# Substitutions in a minibinder against an Odoribacter YhcH/YjgK/YiaL family protein

The target was a YhcH/YjgK/YiaL family protein from Odoribacter.

Target sequence: MIIGSLTQTKRFEILHPDFKKVFEYVRSGNWQQVTAGKIILEEDKIWVNVDEVTGKSREAAKLEAHNRFIDIQIPLLQEETFGWEERGRLAMEEEEGYQVQNDILFYQERPALYFTLPVGDFVIFFPEDAHAPCIGNGKMKKMVVKVKL

Starting binder sequence: GKLNLANSKDIAVELSFIRMKVKDPELKKRIEDLIDEIYAVGFGPKELVPEYNEKFNVLLAEAEKEQ

Structure prediction before any mutation:
Amino acid sequence: MIIGSLTQTKRFEILHPDFKKVFEYVRSGNWQQVTAGKIILEEDKIWVNVDEVTGKSREAAKLEAHNRFIDIQIPLLQEETFGWEERGRLAMEEEEGYQVQNDILFYQERPALYFTLPVGDFVIFFPEDAHAPCIGNGKMKKMVVKVKL
Amino acid sequence: GKLNLANSKDIAVELSFIRMKVKDPELKKRIEDLIDEIYAVGFGPKELVPEYNEKFNVLLAEAEKEQ
């Protein structure tokens, strides 16, 4: 898991061939004004979800993980709290629970830690990072960027 | 019982847990189809949440009958 500022991304851009162009794209848009929806940057490789959701309690937010895509999550209008857990500590049967079509697996266990990310910051979740997003009060707007491993 | 979830993603999460409990292949396929539909549309369209809740509650009731 990596937490950083959108103003200082160069150190992390070497972690994946597409990260430089992703961060440049994210900085170039007026995402706070963009209608919620899916924007494909590169078919089957890179896309952006602009989500408008109702924030959840810590108890209601479930851990999820991905096998084929990296998440870059970015609060747009308000801070967002995330739960995190090392995926290897979780007990769900991956063969039965993993949804190949949607690249997602959910877990019932509670996160080991919670952190709050302000507007202007990002978090990168790799496949080993189980995460419980969208914790907060009231309406939330955020980006979820998917980048193929 | 009947649930009224606020977000399309929340409905997909609950369907994902129900999918793990269901043994009937036809019912499991119907649950998977709704999950896949929600993901394909994306979570932005809030106007679809009432329809997804309605479909979810039908599948939940059928899953509860299976025990």
């Amino acid at each position: 898991m990596i937490i950083g500022s959108l103003t200082q991304t160069k150190r992390f851009e070497i972690l994946h061939p597409d990260f430089k162009k992703v961060f440049e794209y994210v900085r170039s848009g007026n995402w706070q004004q963009v209608t919620a929806g899916k924007i494909i940057l590169e078919e089957d490789k890179i896309w952006v979800n602009v989500d408008e959701v109702t924030g959840k309690s810590r108890e209601a937010a479930k851990l999820e993980a991905h096998n084929r895509f990296i998440d870059i999550q970015i609060p747009l209008l308000q801070e967002e709290t995330f739960g995190w857990e090392e995926r290897g500590r979780l007990a769900m049967e991956e063969e039965e629970g993993y949804q190949v079509q949607n690249d997602i697996l959910f877990y019932q266990e509670r996160p080991a830690l919670y952190f709050t990310l302000p507007v202007g910051d990002f978090v990168i979740f790799f496949p080993e990072d189980a995460h419980a997003p969208c914790i907060g009060n009231g309406k939330m707007k955020k980006m979820v960027v998917k980048v193929k491993l | 019982g009947k649930l009224n979830l606020a977000n399309s993603k929340d409905i997909a999460v609950e369907l994902s847990f129900i999918r793990m409990k269901v043994k009937d292949p036809e019912l499991k396929k119907r649950i998977e189809d709704l999950i896949d539909e929600i993901y394909a549309v994306g979570f932005g369209p809030k106007e679809l949440v009432p329809e997804y809740n309605e479909k979810f509650n039908v599948l939940l009731a059928e899953a509860e009958k299976e025990q």

All structures and changes in binding described here were predicted by computer, with nothing measured in the lab.

## Asparagine 7 to threonine

When asparagine 7 was changed to threonine, the predicted complex was weaker, and the starting design remained the baseline. From its loop, the binder's Asn7 had rested against target Val53 and Thr54 and hydrogen-bonded to the Thr54 backbone. Threonine only grazed this strand, and binder Met20 also lost contact with target Glu96. The branched side chain probably could not place its polar group where asparagine had.

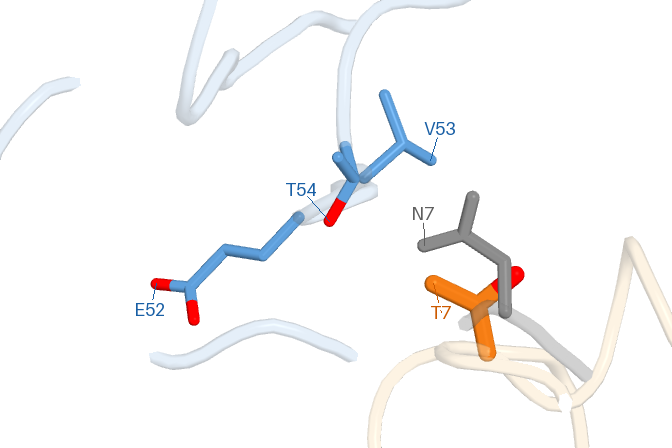
Asparagine 7 to threonine beside Glu52, Val53 and Thr54, with the old side chain gray, the new one orange and target residues blue. These views use one predicted model apiece and draw its polar contacts as dashes; the description keeps to bonds found in a majority of the models.

## Phenylalanine 17 to lysine and arginine 19 to lysine

For the mutant with lysine replacing both phenylalanine 17 and arginine 19, predicted affinity fell sharply. In the binder's first helix, Phe17 had lain against target Lys62, Phe106, Tyr107 and Gln108, while Arg19 had hydrogen-bonded to the backbone of target Glu96. The mutant could not be placed reliably on the target. Trading a ring for a charge near Lys62 may have been costly, but neither substitution was tested alone.

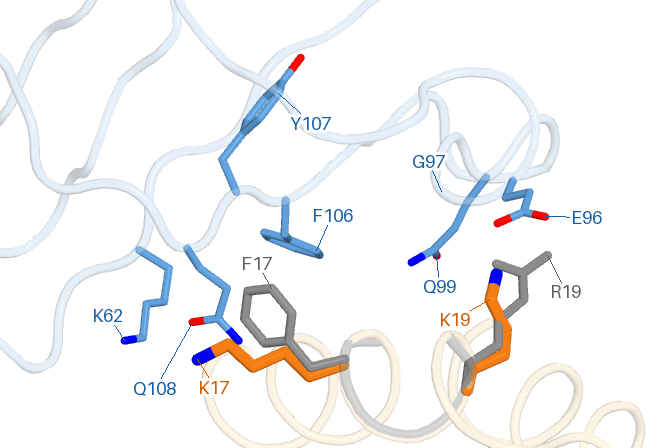
Phenylalanine 17 and arginine 19 to lysines, laid onto the earlier pose near target Lys62, Glu96 and Phe106.

## Valine 13 to alanine

Changing valine 13 to alanine loosened the binder's predicted hold. Val13, in the first helix, had touched target Lys62 and Phe106, whereas alanine reached only Phe106. Valine's extra methyl groups apparently helped span the space between that ring and the lysine's hydrocarbon stem.

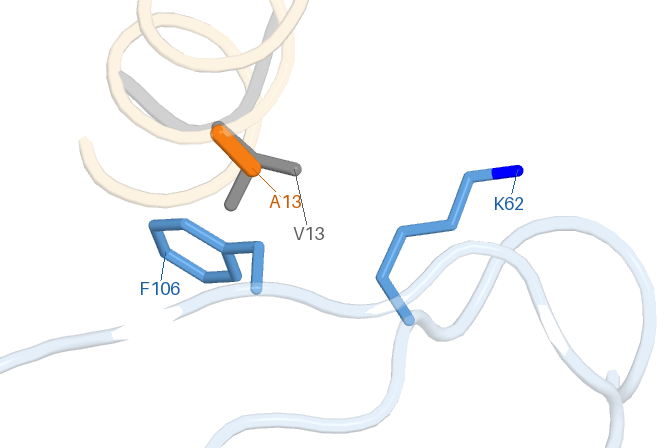
Valine 13 to alanine, with target Lys62 and Phe106.

## Alanine 6 to valine and phenylalanine 17 to tyrosine

With alanine 6 changed to valine and phenylalanine 17 to tyrosine, predicted affinity was severely compromised. Valine kept the loop's contact with target Thr54. Tyrosine still met target Lys62 and Phe106, but no longer Tyr107 or Gln108. Elsewhere, binder Asn7 lost its packing and hydrogen bond with Thr54, and binder Val13 parted from Lys62. Added bulk at either position could have unsettled the fit.

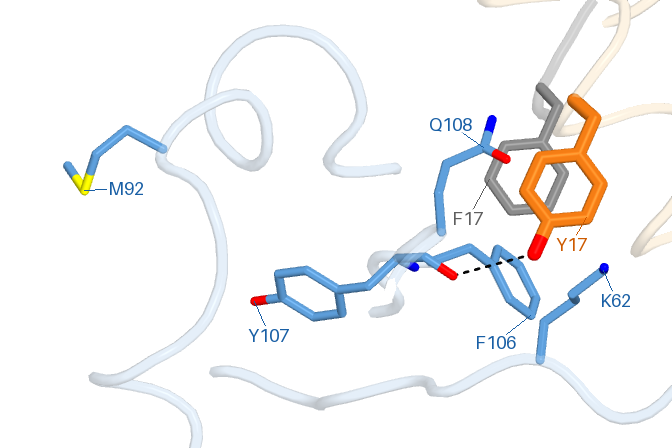
Phenylalanine 17 to tyrosine, with target Lys62, Phe106, Tyr107 and Gln108.

## Asparagine 7 to proline and aspartate 10 to asparagine

The mutant combining asparagine 7 to proline with aspartate 10 to asparagine was expected to bind far worse. No dependable binding mode emerged. Proline lacks the polar side chain of Asn7, which had bonded to target Thr54, and neutral asparagine cannot reproduce the salt bridge from Asp10, in the first helix, to target Lys56. Either loss might have been responsible.

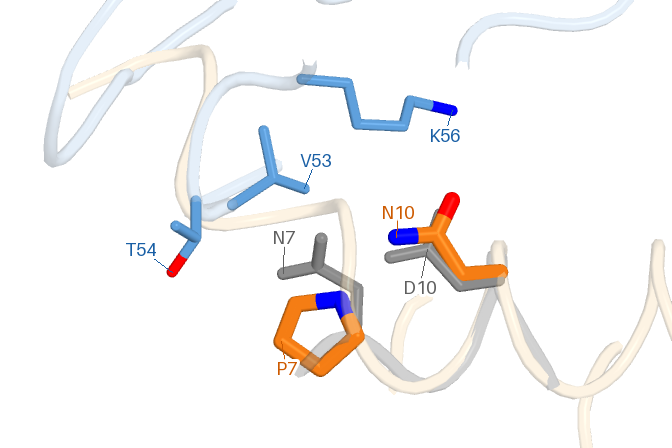
Asparagine 7 to proline and aspartate 10 to asparagine, overlaid on the earlier pose near target Val53, Thr54 and Lys56.

## Valine 13 to glycine

When valine 13 became glycine, the modelled complex was much weaker. Glycine lost the contact with target Lys62 and scarcely reached Phe106, and binder Asp36 came away from target Gln101. The penalty exceeded that of alanine, suggesting that nonpolar volume mattered here. Glycine's flexibility may also have destabilized the helix.

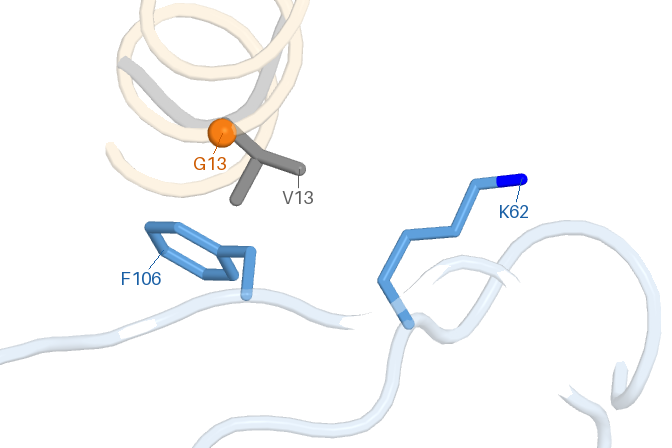
Valine 13 to glycine, with target Lys62 and Phe106.

## Aspartate 10 to glutamate and glycine 44 to valine

Predicted affinity dropped steeply for the mutant carrying aspartate 10 to glutamate and glycine 44 to valine. Its position on the target was uncertain. Glutamate kept the charge that had paired with target Lys56, but on a longer arm. Gly44 had only brushed target Ala36, though valine can strain a loop built around glycine. The two effects could not be separated.

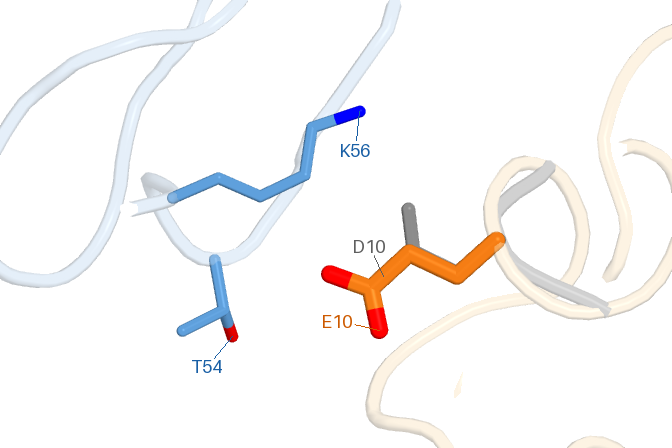
Aspartate 10 to glutamate, laid onto the earlier pose beside target Thr54 and Lys56.

## Phenylalanine 17 to isoleucine

Changing phenylalanine 17 to isoleucine left the predicted hold far looser. Isoleucine kept the contact with target Lys62 but lost Phe106, Tyr107 and Gln108, and binder Met20 slipped off target Glu96. Hydrophobicity alone was apparently insufficient, since the branched chain did not cover the surface that the flat ring had.

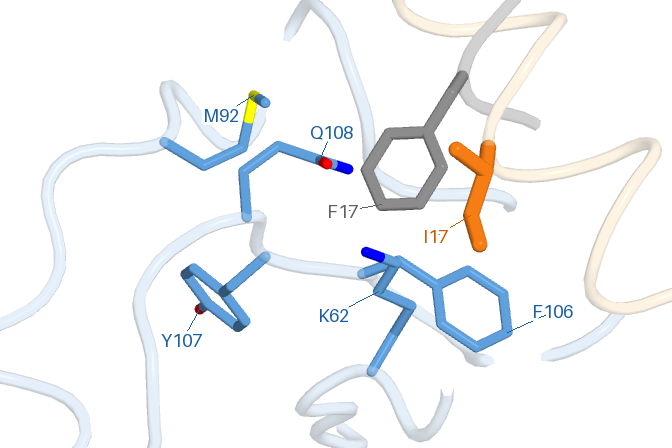
Phenylalanine 17 to isoleucine, with target Lys62, Phe106, Tyr107 and Gln108.

## Arginine 19 to tyrosine and methionine 20 to alanine

Arginine 19 to tyrosine, together with methionine 20 to alanine, badly compromised predicted affinity. In the baseline, these first-helix neighbors had shared a stretch of the target, with Arg19 bonding to the Glu96 backbone and Met20 lying against Glu96 and Gly97. The mutant had no trustworthy placement, so it was unclear whether the new ring or the shortened side chain mattered more.

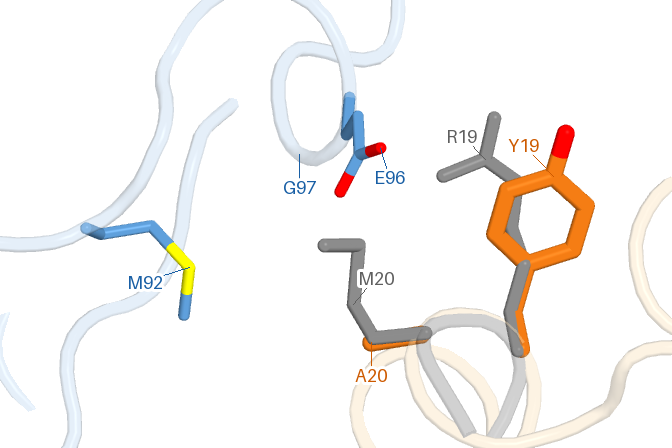
Arginine 19 to tyrosine and methionine 20 to alanine, overlaid on the earlier pose near target Met92, Glu96 and Gly97.

## Asparagine 7 to glutamine and aspartate 10 to serine

The mutant with asparagine 7 changed to glutamine and aspartate 10 to serine was predicted to bind much worse, and its docking was unresolved. Glutamine lengthened the residue that had bonded to target Thr54, while serine removed the charge facing target Lys56. Every mutant altering Asp10 had fared badly, but each carried a second substitution, so the salt bridge's importance remained an inference.

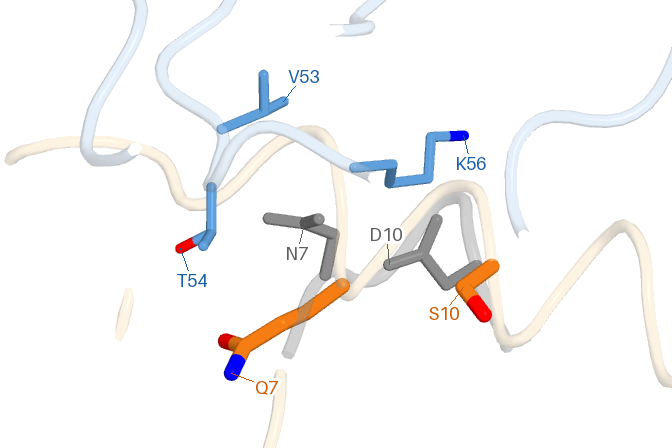
Asparagine 7 to glutamine and aspartate 10 to serine, laid onto the earlier pose near target Val53, Thr54 and Lys56.

## Methionine 20 to glutamate

When methionine 20 was replaced by glutamate, the predicted complex was far weaker, with no reliable arrangement of the partners. Methionine had offered an uncharged surface to target Glu96 and Gly97. A carboxylate there would plausibly be repelled by Glu96 and by nearby backbone oxygens.

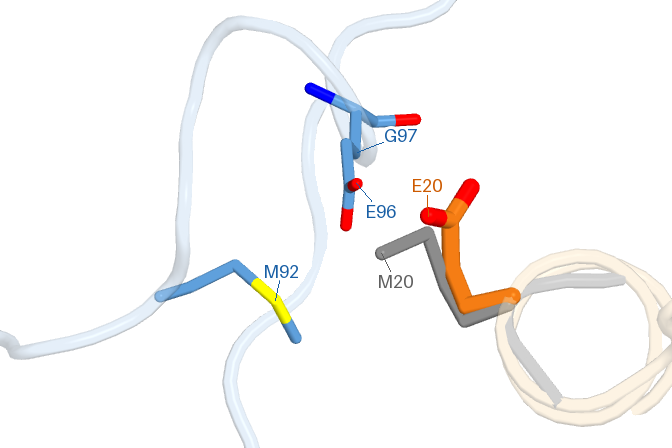
Methionine 20 to glutamate, overlaid on the earlier pose near target Met92, Glu96 and Gly97.

## Asparagine 7 to aspartate and aspartate 36 to asparagine

For the mutant pairing asparagine 7 to aspartate with aspartate 36 to asparagine, predicted affinity rose, and it became the baseline. Asp7 kept the contact with target Val53 and the hydrogen bond to the Thr54 backbone, though it no longer packed against Thr54. In the second helix, Asn36 touched target Gln101 and bonded to Asn102, just as aspartate had.

The gains lay elsewhere. Binder Lys9 settled against target Val53 and Cys134, and binder Phe43 formed a backbone-to-backbone hydrogen bond with target Glu52. Meanwhile, the binder lost Arg19's bond and Met20's contact with target Glu96, and Lys46's contact with Glu52. Both substitutions preserved shape while changing charge, which may have reseated the binder, but neither could be credited alone.

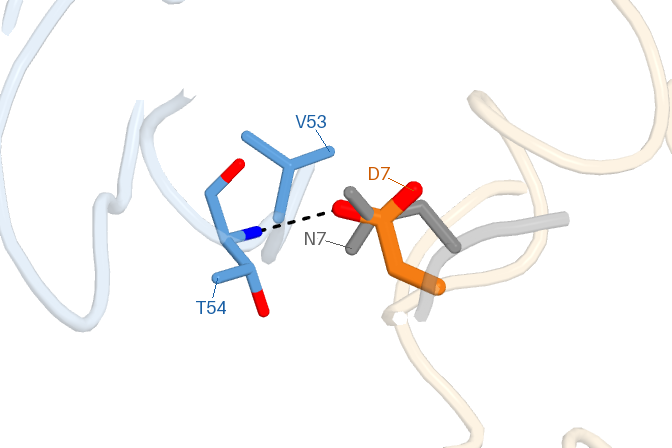
Asparagine 7 to aspartate, with target Val53 and Thr54.

## Phenylalanine 17 to serine

Changing phenylalanine 17 to serine loosened the predicted hold relative to the new baseline. Serine only skimmed target Lys62 and left Phe106, Tyr107 and Gln108 uncovered, although binder Met20 regained target Glu96. This again suggested a need for the ring. The contacts did not explain why the penalty was milder than isoleucine's, and the baselines differed.

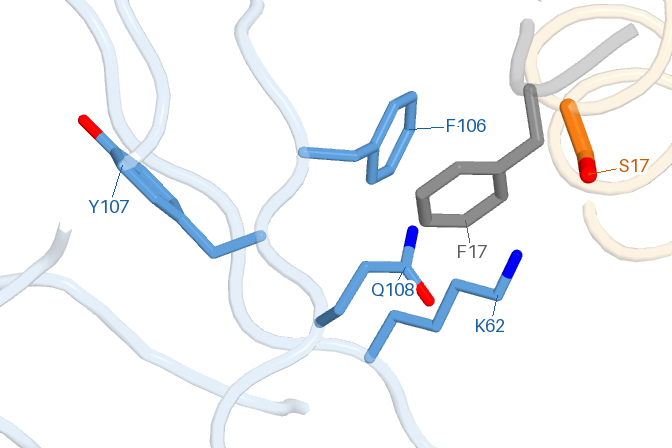
Phenylalanine 17 to serine, with target Lys62, Phe106, Tyr107 and Gln108.

## Arginine 19 to histidine

With arginine 19 changed to histidine, predicted affinity was heavily compromised. In this baseline, Arg19 only lightly touched the target from Glu96 to Gln99, and histidine made no lasting contact at all. Shorter reach may have contributed, but losing such faint contacts did not account for so large a drop.

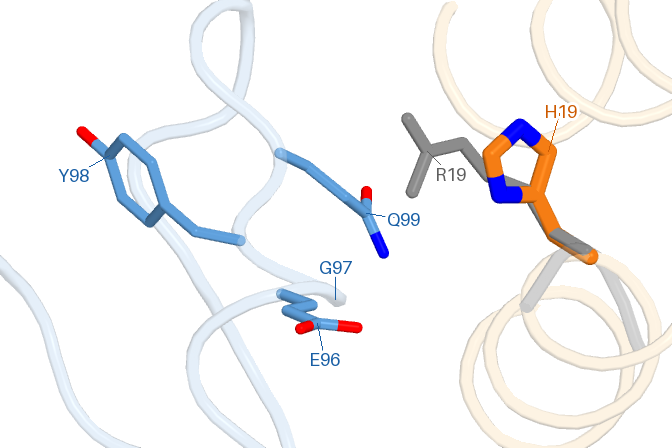
Arginine 19 to histidine, with target Glu96, Gly97, Tyr98 and Gln99.

## Lysine 9 to glutamate

The lysine 9 to glutamate mutant was expected to bind worse. Lys9, in the first helix, had formed a salt bridge with target Glu64 and leaned on Val53 and Cys134. Glutamate gave up these contacts and put a negative charge near Glu64, probably turning attraction into repulsion. The backbone bond between binder Phe43 and target Glu52 also disappeared.

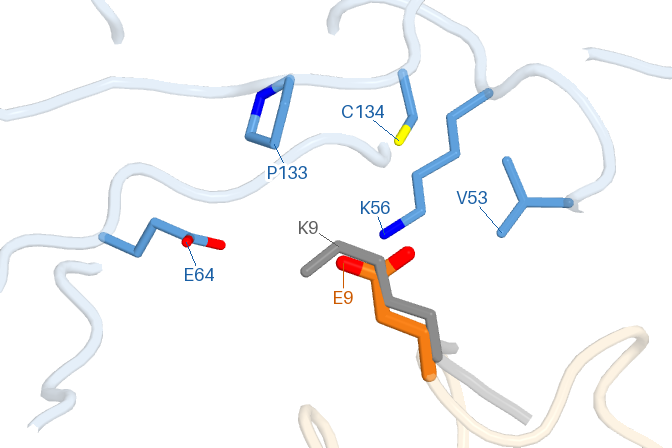
Lysine 9 to glutamate, with target Val53, Glu64 and Cys134.

## Phenylalanine 43 to leucine

When phenylalanine 43 was replaced by leucine, the modelled complex was weaker. From a binder loop, Phe43 had rested on target Asp51 and bonded through its backbone to Glu52. Leucine kept no consistent contact. Binder Lys9 also left target Val53, and a new hydrogen bond from binder Asn36 to target Gln101 did not compensate. Since leucine has the same backbone, the ring had probably held the loop in position to bond.

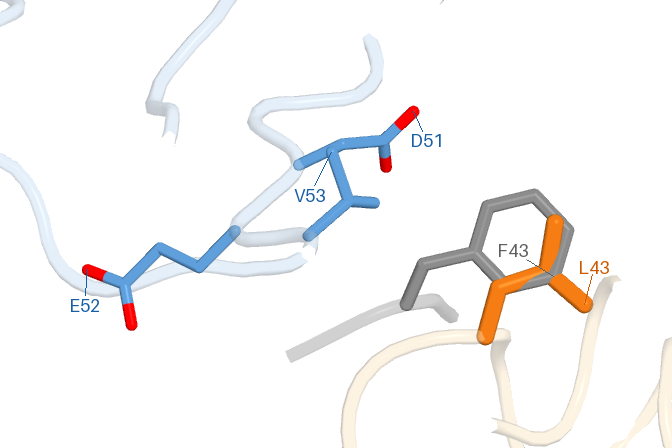
Phenylalanine 43 to leucine, with target Asp51, Glu52 and Val53.

## Arginine 19 to tryptophan and methionine 20 to threonine

For the mutant with arginine 19 changed to tryptophan and methionine 20 to threonine, predicted affinity stayed about level, and the baseline was retained. Tryptophan lay against target Gly97, Tyr98 and Gln99, which arginine had only brushed. Threonine gave up methionine's packing on target Met92 and Gly97, merely grazing Glu96 and Gly97. The gain and loss may have cancelled, and a positive charge at position 19 appeared dispensable in this combination.

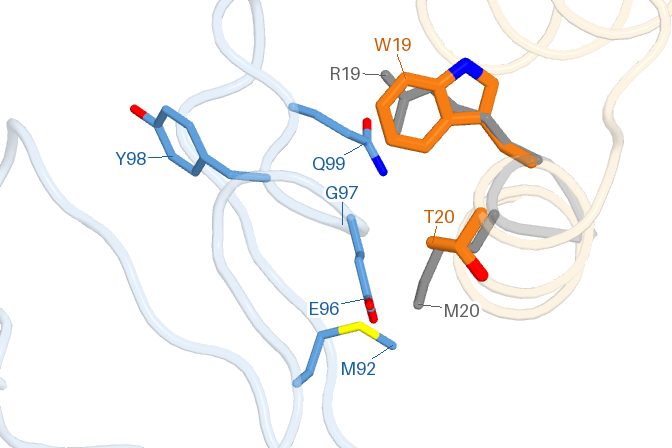
Arginine 19 to tryptophan and methionine 20 to threonine, with target Met92, Gly97, Tyr98 and Gln99.

## Lysine 9 to tyrosine

Changing lysine 9 to tyrosine tightened the predicted hold, and this mutant became the baseline. Tyrosine replaced the salt bridge to target Glu64 with a hydrogen bond, and packed against target Lys56 instead of Val53 and Cys134. Together with the glutamate result, this suggested that Glu64 favored a hydrogen bond donor, charged or not. The ring may also have suited Lys56 better than a second lysine had.

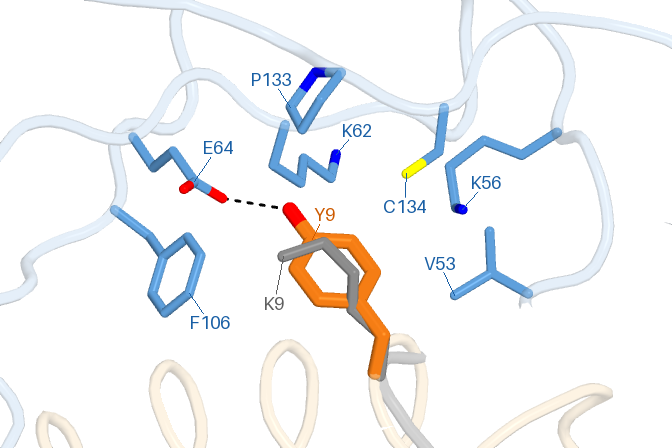
Lysine 9 to tyrosine, with target Val53, Lys56, Glu64 and Cys134.

## The final design

The best design carried asparagine 7 to aspartate, lysine 9 to tyrosine and aspartate 36 to asparagine. It was predicted to bind far better than the starting design, and its interface was modelled with confidence.

Final binder sequence: GKLNLADSYDIAVELSFIRMKVKDPELKKRIEDLINEIYAVGFGPKELVPEYNEKFNVLLAEAEKEQ

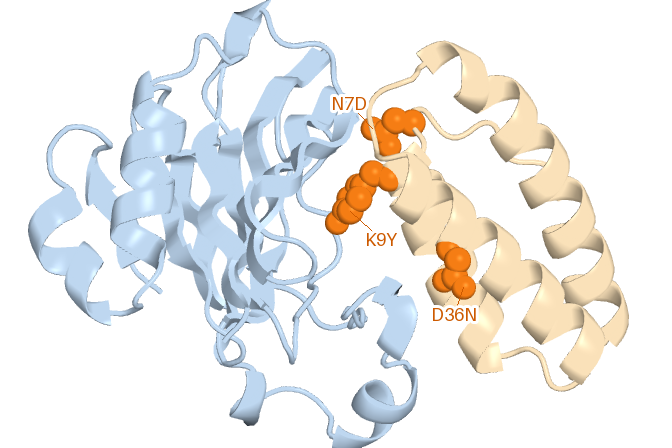
The whole final complex, with the target pale blue, the binder pale orange and side chains that differ from the start as orange spheres.

## What this target wants from a binder

The predictions favored a first helix with valine at position 13 and phenylalanine at 17, covering target Lys62 and Phe106, with the ring extending to Tyr107 and Gln108. They also favored phenylalanine at 43 against target Asp51, tyrosine at 9 to bond with Glu64, and a short polar residue at 7 to bond with the Thr54 backbone. Asp7 and Asn36 were supported only as a pair, and the case for Asp10 opposite target Lys56 rested on double mutants.

Near target Gly97, the predictions accepted arginine and methionine at positions 19 and 20, or tryptophan and threonine together. Binder Ser16 bonded to target Gln99, and binder Tyr39 packed on target Asn102 and Ile104, but neither was varied. Binder Lys46, close to the like charge of target Lys139, was also untested.

The predictions argued against shrinking Val13, removing the ring at 17 or 43, and introducing threonine at 7 or histidine at 19. They also disfavored glutamate at 9 or 20, where it would face the target's own Glu64 or Glu96.